The target was the [ribosomal protein bS18]-alanine N-acetyltransferase of Bacillota, represented by a sequence that may be one domain of the protein.

Target sequence: MQMEDIPFICEIEQEAFTTPWTKGAFENELTNNQFAHYMIMDSGGEVAGYGGMWLIMEEAHVTNIAVRDSFRGRKLGERLMRELMKTAAFLGAIRMTLEVRASNYVAQNLYEKVGFRSVGVRRGYYTDNREDAVIMWADLPKRRKDSLGD

Starting sequence of the 81-residue minibinder: MEVITINVKNYRELGEVIERVKQLRREARRLARRRGVPLEFSIDLPVEPDEETGGLISTLVFDFLFPSSGFLLRIEIYLRN

Co-folded model of the target and the binder:
Amino acid sequence: MQMEDIPFICEIEQEAFTTPWTKGAFENELTNNQFAHYMIMDSGGEVAGYGGMWLIMEEAHVTNIAVRDSFRGRKLGERLMRELMKTAAFLGAIRMTLEVRASNYVAQNLYEKVGFRSVGVRRGYYTDNREDAVIMWADLPKRRKDSLGD
Amino acid sequence: MEVITINVKNYRELGEVIERVKQLRREARRLARRRGVPLEFSIDLPVEPDEETGGLISTLVFDFLFPSSGFLLRIEIYLRN
């Protein structure tokens, strides 16, 4: 993800979330946050989606993941999630976690498909409507001895 | 329960604190192994934007729990950029 991607990411945020991240929040993440890793999904020269995470020690904590509405139904969410998990494992994470709205069955089913399991609930987590968050975890494949070898 | 509160001003200071927590975890794991008791270590990163400041995350929590005794050390880090 580059600074020039941010306007398109903000459009997707407005579509996908009731409490979207601001342009300033993304700019700060790209410029100053050494823990953050963001990626975009490009389809036909258009930004179709994005995902971000923080790597802390051996854990990846998903911060955002969204697919533009016009690209839904093309398994792009699954692809994006698998690429985040692959990147996290490459960078040394052994497990990944996320929070998702209790009512978002589509996303929860996607996360289960890629290896996440529900482990708990945070009541009243989302500030817009006090919806509960489902807490999910996935084990990541351990990094093998490869060309990065150290 | 013991709670340590740390305020950091930026991601560099946050990184310094995280490195100290890593060292503490290594020491706690050595202690747990020496005593033959379990240690549970956890990281909590509540992801909720602060729309007023544009900051994404303001809190990071590390817990060290010794379940056999019930002792809990919590390190709460607040990012105030």

The site on the target combined strand residues, including Trp54, Ile56 and His61, with a helix bearing Asn28 and Glu29 and loops bearing Trp21, Phe35, Met57 and Tyr125. The binder met it mainly with its first helix and its second and third strands. All structures and binding effects described here were computed, and none was measured in a laboratory.

Round 1 introduced G54V in the binder's third strand, where the glycine had only grazed the target's Thr22 and Ala25. The predicted verdict was a large loss, and the substitution was discarded. No reliable bound arrangement emerged for the variant. A branched side chain may not have fitted so near the target, or the backbone may have needed a conformation that glycine adopts more easily.

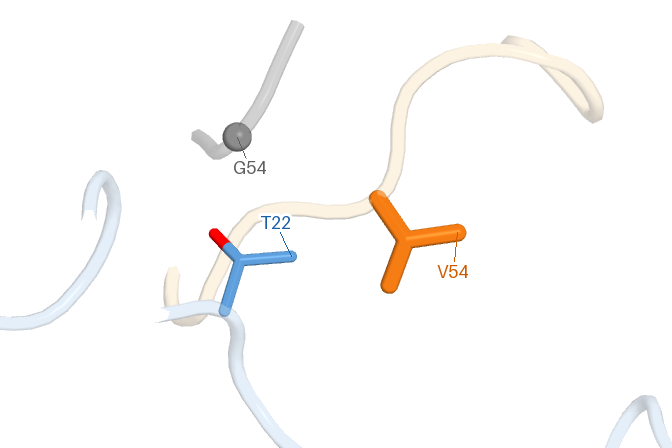
G54V near the target's Thr22, with the variant laid onto the earlier design's pose, the old residue in gray, the new in orange and the target in blue. These views use one predicted model apiece and draw its polar contacts as dashes; the description keeps to bonds found in a majority of the models.

In round 2 the binder was changed by I43M and L56M. Its Ile43, in the second strand, had rested against the target's Ile56, Met57, Glu59 and His61, and its Leu56, in the third, against Trp21 and Glu29. What followed was a predicted impairment of binding, and neither was kept. The binder's Met56 retained both partners, but Met43 reached only Ile56 and Glu59, and the binder's Phe62 lost the target's Ile56. Flexible methionine perhaps filled this surface less well than branched isoleucine, though the two substitutions were not separated.

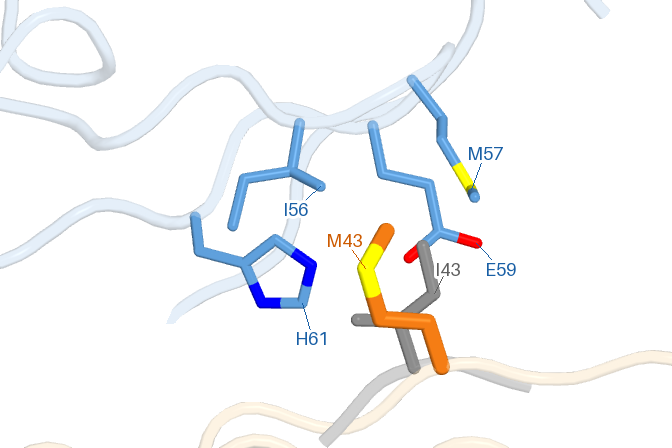
I43M with the target's Ile56, Met57, Glu59 and His61.

Round 3 combined V21F, in the first helix, with I57V, in the third strand. The original residues had touched the target's Met57 and Trp54, respectively. With both substitutions the complex was predicted to be less stable, so the working design stood. The binder's Phe21 still met Met57, but its shorter Val57 no longer reached Trp54. Despite some new contacts elsewhere, the binder's Ile43 and Leu60 lost the target's Ile56, and its Tyr11 lost a backbone hydrogen bond to Gln34. Either added bulk or shortened reach could have unsettled the packing.

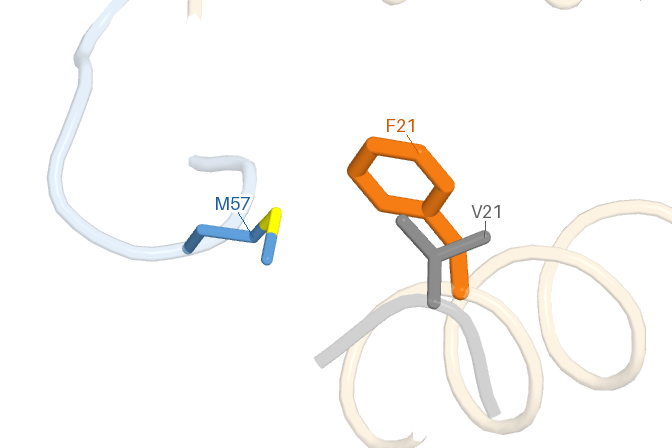
V21F beside the target's Met57.

Round 4 tested R12S at a first-helix position that had only brushed the target's Gln34. Relative to the working design, the variant was predicted to be an equivalent binder, and it was not adopted. Serine made no lasting contact, suggesting that the arginine's length and charge had contributed little.

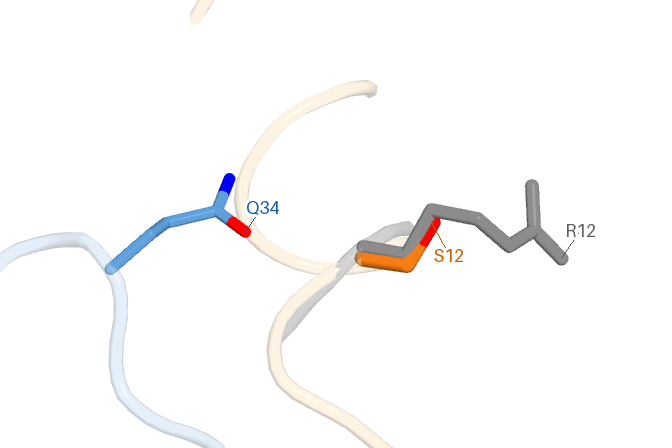
R12S near the target's Gln34.

Round 5 made N81Q at the binder's C-terminus, in the fourth strand, where asparagine had scarcely reached the target's Asn28. The binder ended up binding better in the prediction, and this variant became the working design. Gln81 formed a hydrogen bond to Asn28, while the binder's Glu48 gained contact with the target's Tyr126. Glutamine carries the same amide on a side chain one methylene longer, which probably brought it within bonding distance.

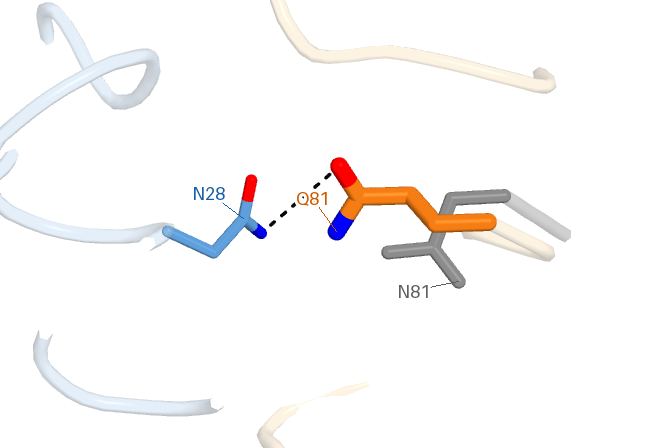
N81Q with the target's Asn28.

Round 6 introduced D44H in the second strand. The aspartate had formed a salt bridge with the target's Arg122 while lying near the like charge of Glu99. The computed verdict was unchanged binding, and the aspartate stayed. Histidine lay against Arg122 and hydrogen-bonded to it, so the lost salt bridge may have been offset by these contacts and by relief of the repulsion. Nearby, the binder's Val47 exchanged the target's Thr63 and Tyr125 for Trp21.

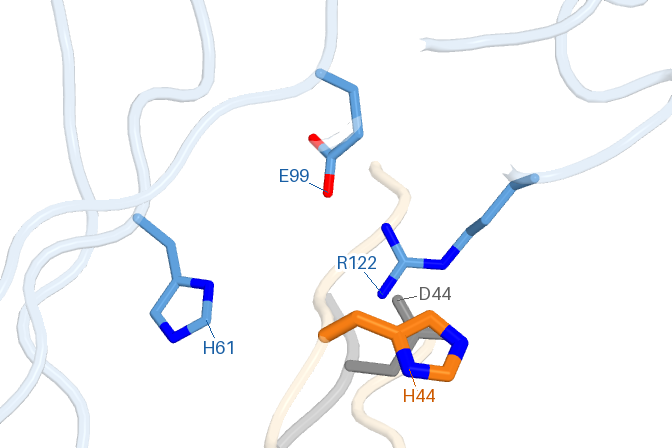
D44H among the target's His61, Glu99 and Arg122.

Round 7 paired D44H, again replacing the partner of the target's Arg122, with I77V at a fourth-strand position that had no persistent target contact. The pair was predicted to bring a loss and was dropped. His44 engaged Arg122 as before and Val77 touched no target residue steadily, but the binder's Glu48 lost the target's Tyr125 and Tyr126, and its Ile57 lost Trp54. Because D44H alone had been neutral, the cost probably came from I77V or the combination, perhaps through looser packing within the binder.

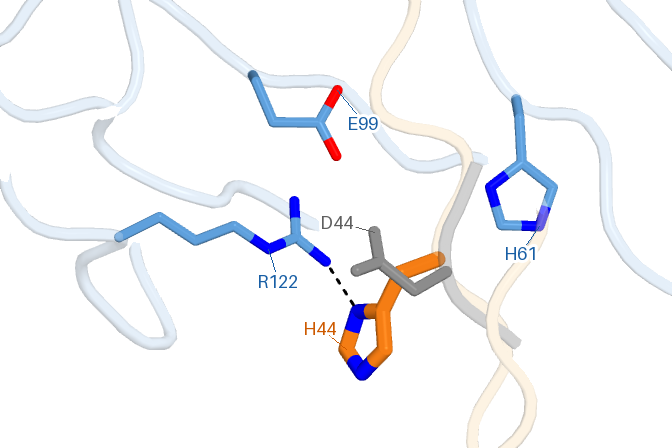
D44H, from the variant also carrying I77V, with the target's His61, Glu99 and Arg122.

In round 8 the binder was changed by N7P in the first strand and V61I in the third, neither position having steadily touched the target. No net effect on binding was predicted, and the pair was set aside. Both new residues also stayed clear of the target, consistent with the outcome, although the binder's Leu45 picked up the target's Ile56.

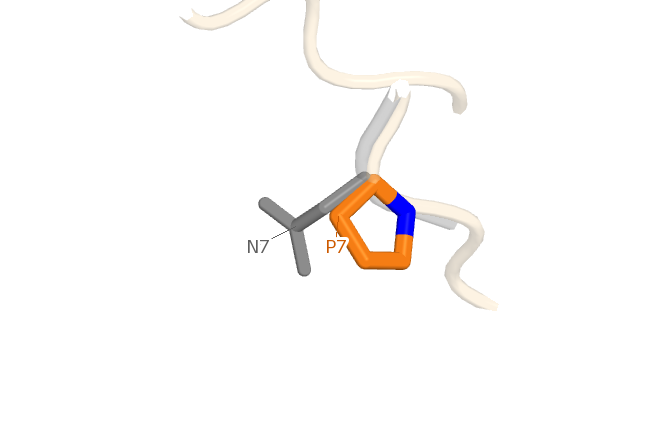
N7P, with no target residue close enough to be drawn.

Round 9 examined E48Q in the second strand, where glutamate had lain against the target's Tyr125 and Tyr126 and made a backbone hydrogen bond to Tyr125. The modelled complex was about as stable as before, and the glutamate was retained. Glutamine still touched Tyr125 and hydrogen-bonded to its backbone, though it no longer met Tyr126. The negative charge thus appeared dispensable.

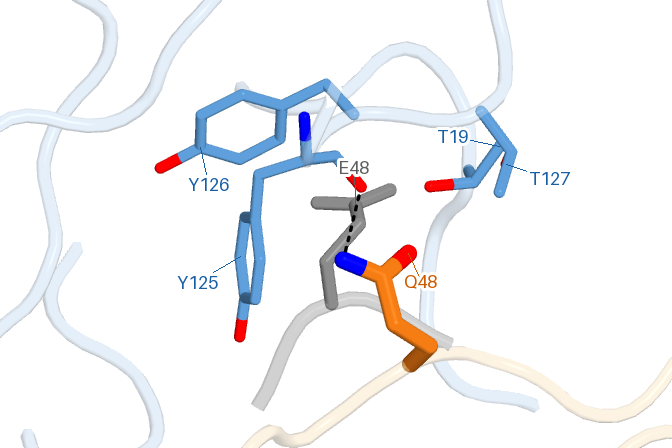
E48Q with the target's Thr19, Tyr125, Tyr126 and Thr127.

Round 10 placed G15L in the first helix, where glycine had made only glancing contact with the target's Gln34 and Phe35. The result was predicted to bind about as well as the working design and was not carried forward. Leucine settled against Phe35, and a few contacts appeared elsewhere. The binder's Leu14 and Ile18 already covered that ring, so another nonpolar neighbour may have had little to add.

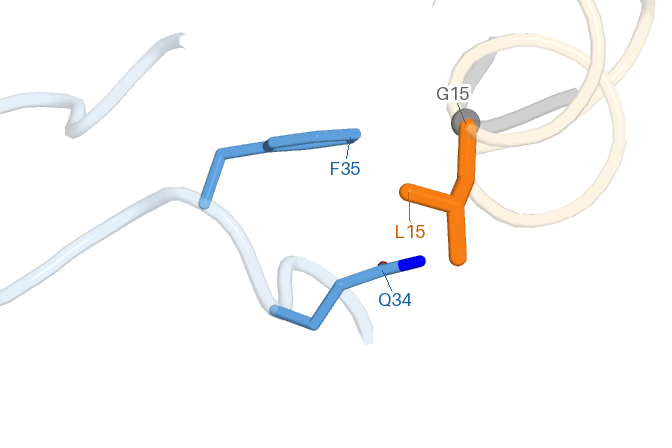
G15L beside the target's Gln34 and Phe35.

Round 11 returned with D44E to the aspartate that lay between the target's Arg122 and Glu99. Predicted binding ended up much as before, leaving the working design unchanged. Glutamate kept the salt bridge, also lay against Arg122, and avoided the close approach to Glu99, while the binder's Glu48 lost the target's Tyr126. Together with the histidine result, this suggested that several side chains able to engage Arg122 served equally well.

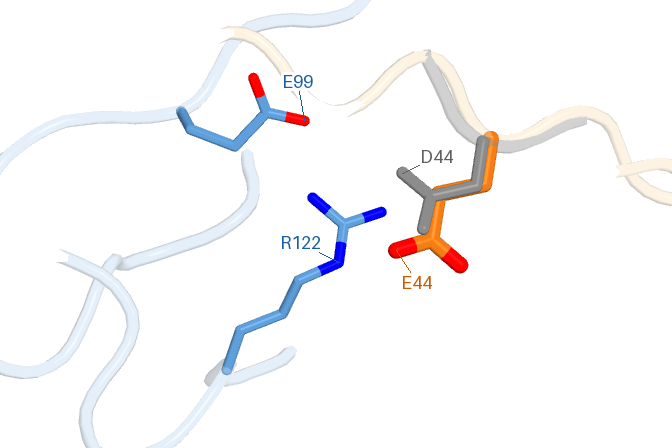
D44E with the target's Glu99 and Arg122.

Round 12 tested R25S, replacing the first-helix arginine that formed a salt bridge with the target's Glu58. The predicted verdict was reduced binding, and the arginine was kept. Serine, short and uncharged, made no stable contact, and the binder's Glu48 again lost Tyr126. The missing salt bridge was the likeliest cause. Unlike the arginine replaced in round 4, this one had an acidic partner on the target.

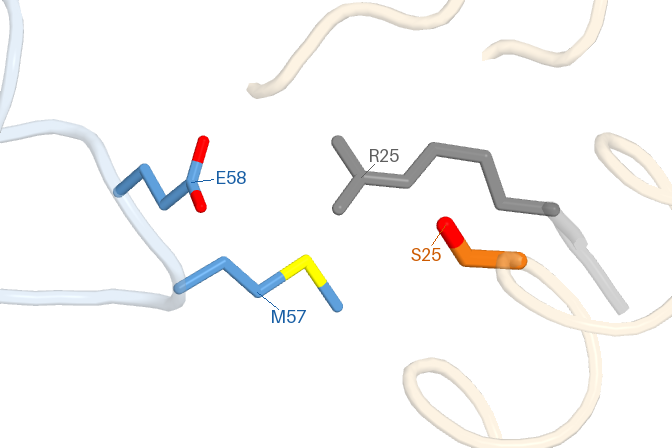
R25S near the target's Met57 and Glu58.

Round 13 introduced L14E in the first helix, where leucine had nestled against the target's Phe35 and Trp54. The prediction was a large loss, and the variant was rejected. It could not be placed on the target with confidence. A carboxylate against two aromatic side chains would shed water without finding a compensating charge, which probably disrupted this hydrophobic patch.

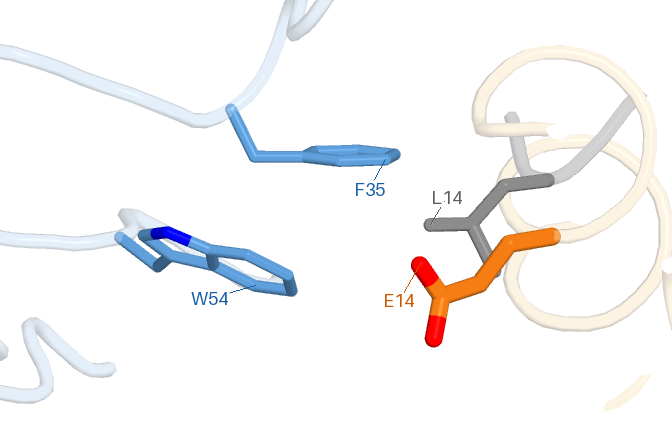
L14E with the target's Phe35 and Trp54.

In round 14 the binder was changed by D44N, at the salt bridge to the target's Arg122, and L60F, at a third-strand leucine that had touched the target's Ile56. Severe impairment of binding was predicted, and both were discarded. Asn44 was left almost out of contact with Arg122, while Phe60 touched both Trp54 and Ile56. Unlike histidine or glutamate, asparagine offered little in place of the original interaction, and the larger ring may have crowded the interface. Their shares of the loss could not be distinguished.

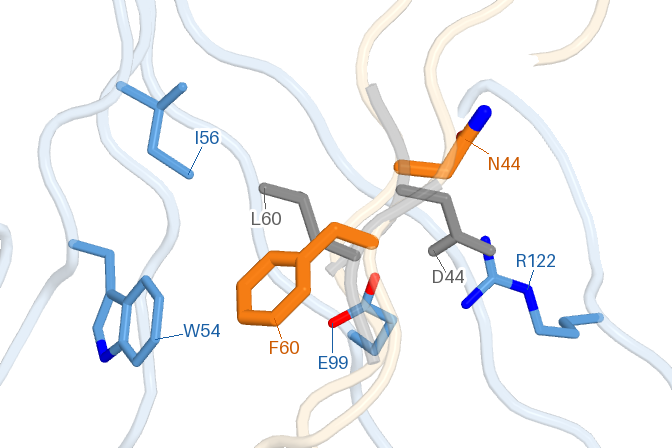
L60F and D44N with the target's Trp54, Ile56, Glu99 and Arg122.

Round 15 combined I43V and L45N in the second strand. Ile43 had contacted the target's Ile56, Met57, Glu59 and His61, and Leu45 its Trp54 and His61. The resulting complex was expected to be less stable, and the pair was not kept. Val43 retained only His61, while Asn45 set a polar amide against Trp54, Ile56 and His61. Reduced hydrophobic coverage was a plausible cause, in keeping with round 2, although neither substitution was tested alone.

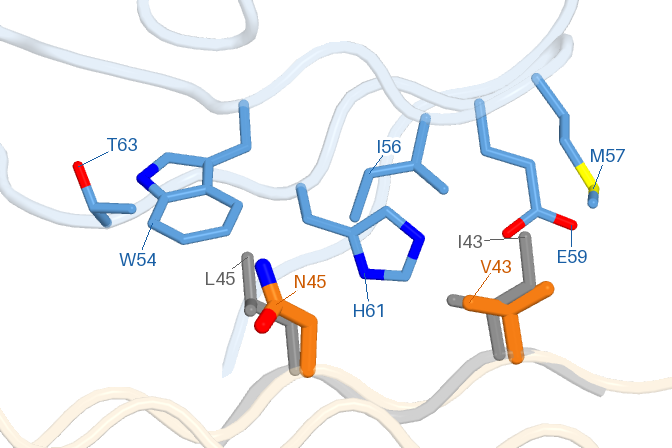
I43V and L45N with the target's Trp54, Ile56, Met57, Glu59, His61 and Thr63.

Round 16 joined P46D, at a second-strand proline that had only skimmed the target's Tyr125, with V61I, at a valine without steady target contact. The variant was predicted to be a far better binder and became the working design. Asp46 lay against Tyr125 and hydrogen-bonded to it, whereas the binder's Ile61 stayed off the target. The binder's Leu45 gained the target's Ile56, and its Val47 exchanged Thr63 and Tyr125 for Trp21 and Trp54. Similar shifts of Val47 had occurred in rounds 6 and 15 without benefit, and V61I had belonged to a neutral pair in round 8. The new hydrogen bond was therefore the likeliest explanation, though P46D was never isolated.

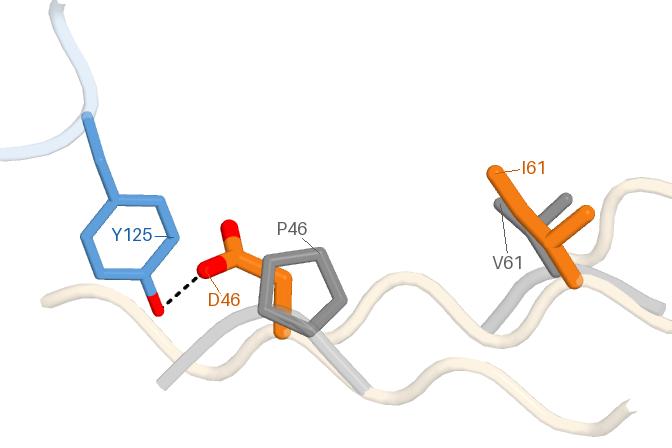
P46D and V61I, shown with the target's Tyr125.

Round 17 tested R12M at the first-helix arginine bordering the target's Gln34. The binder ended up with about the same predicted binding, and the substitution was not adopted. Methionine touched Gln34 just as lightly, supporting the inference from serine that this position was peripheral.

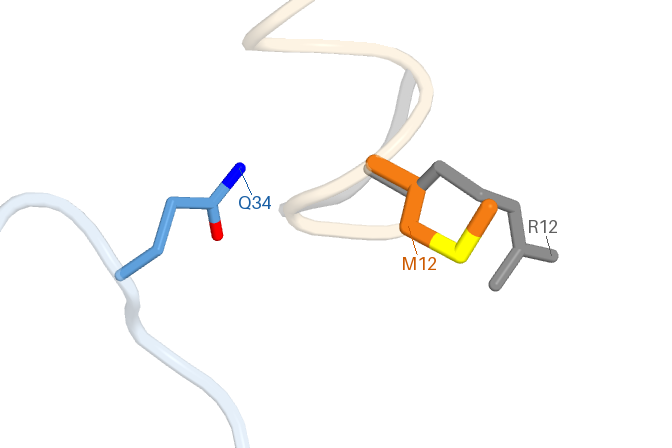
R12M near the target's Gln34.

The best design overall was that of round 16, carrying P46D, V61I and N81Q. It was predicted to bind far better than the starting design, and its interface was modelled with confidence.

Final sequence: MEVITINVKNYRELGEVIERVKQLRREARRLARRRGVPLEFSIDLDVEPDEETGGLISTLIFDFLFPSSGFLLRIEIYLRQ

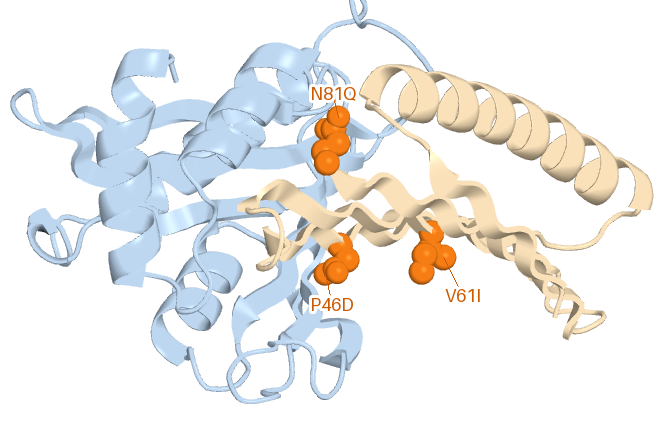
The final complex, with the target in pale blue, the binder in pale orange and the side chains that differ from the start as orange spheres.

Taken together, the predictions favored a hydrophobic centre with well-placed polar partners around it. The binder's Leu14 covered the target's Phe35 and Trp54, while its Ile43, Leu45 and Leu60 covered the strand surface around the target's Ile56. Branched aliphatic side chains of the original size appeared best here, although the evidence at positions 43, 45 and 60 came only from paired substitutions. The binder's Tyr11 and Phe62 also made extensive contacts but were never varied. Around this centre, the predictions favored arginine at binder position 25 for the target's Glu58, glutamine at 81 for Asn28, probably aspartate at 46 for Tyr125, and aspartate, glutamate or histidine at 44 for Arg122. Binder positions 12, 15 and 48 tolerated the changes tried. The predictions argued against charge at position 14, branched bulk in place of Gly54 and loss of the Arg25 salt bridge, and more tentatively against resizing or adding polarity to the central hydrophobic residues, or trimming the binder's Ile77.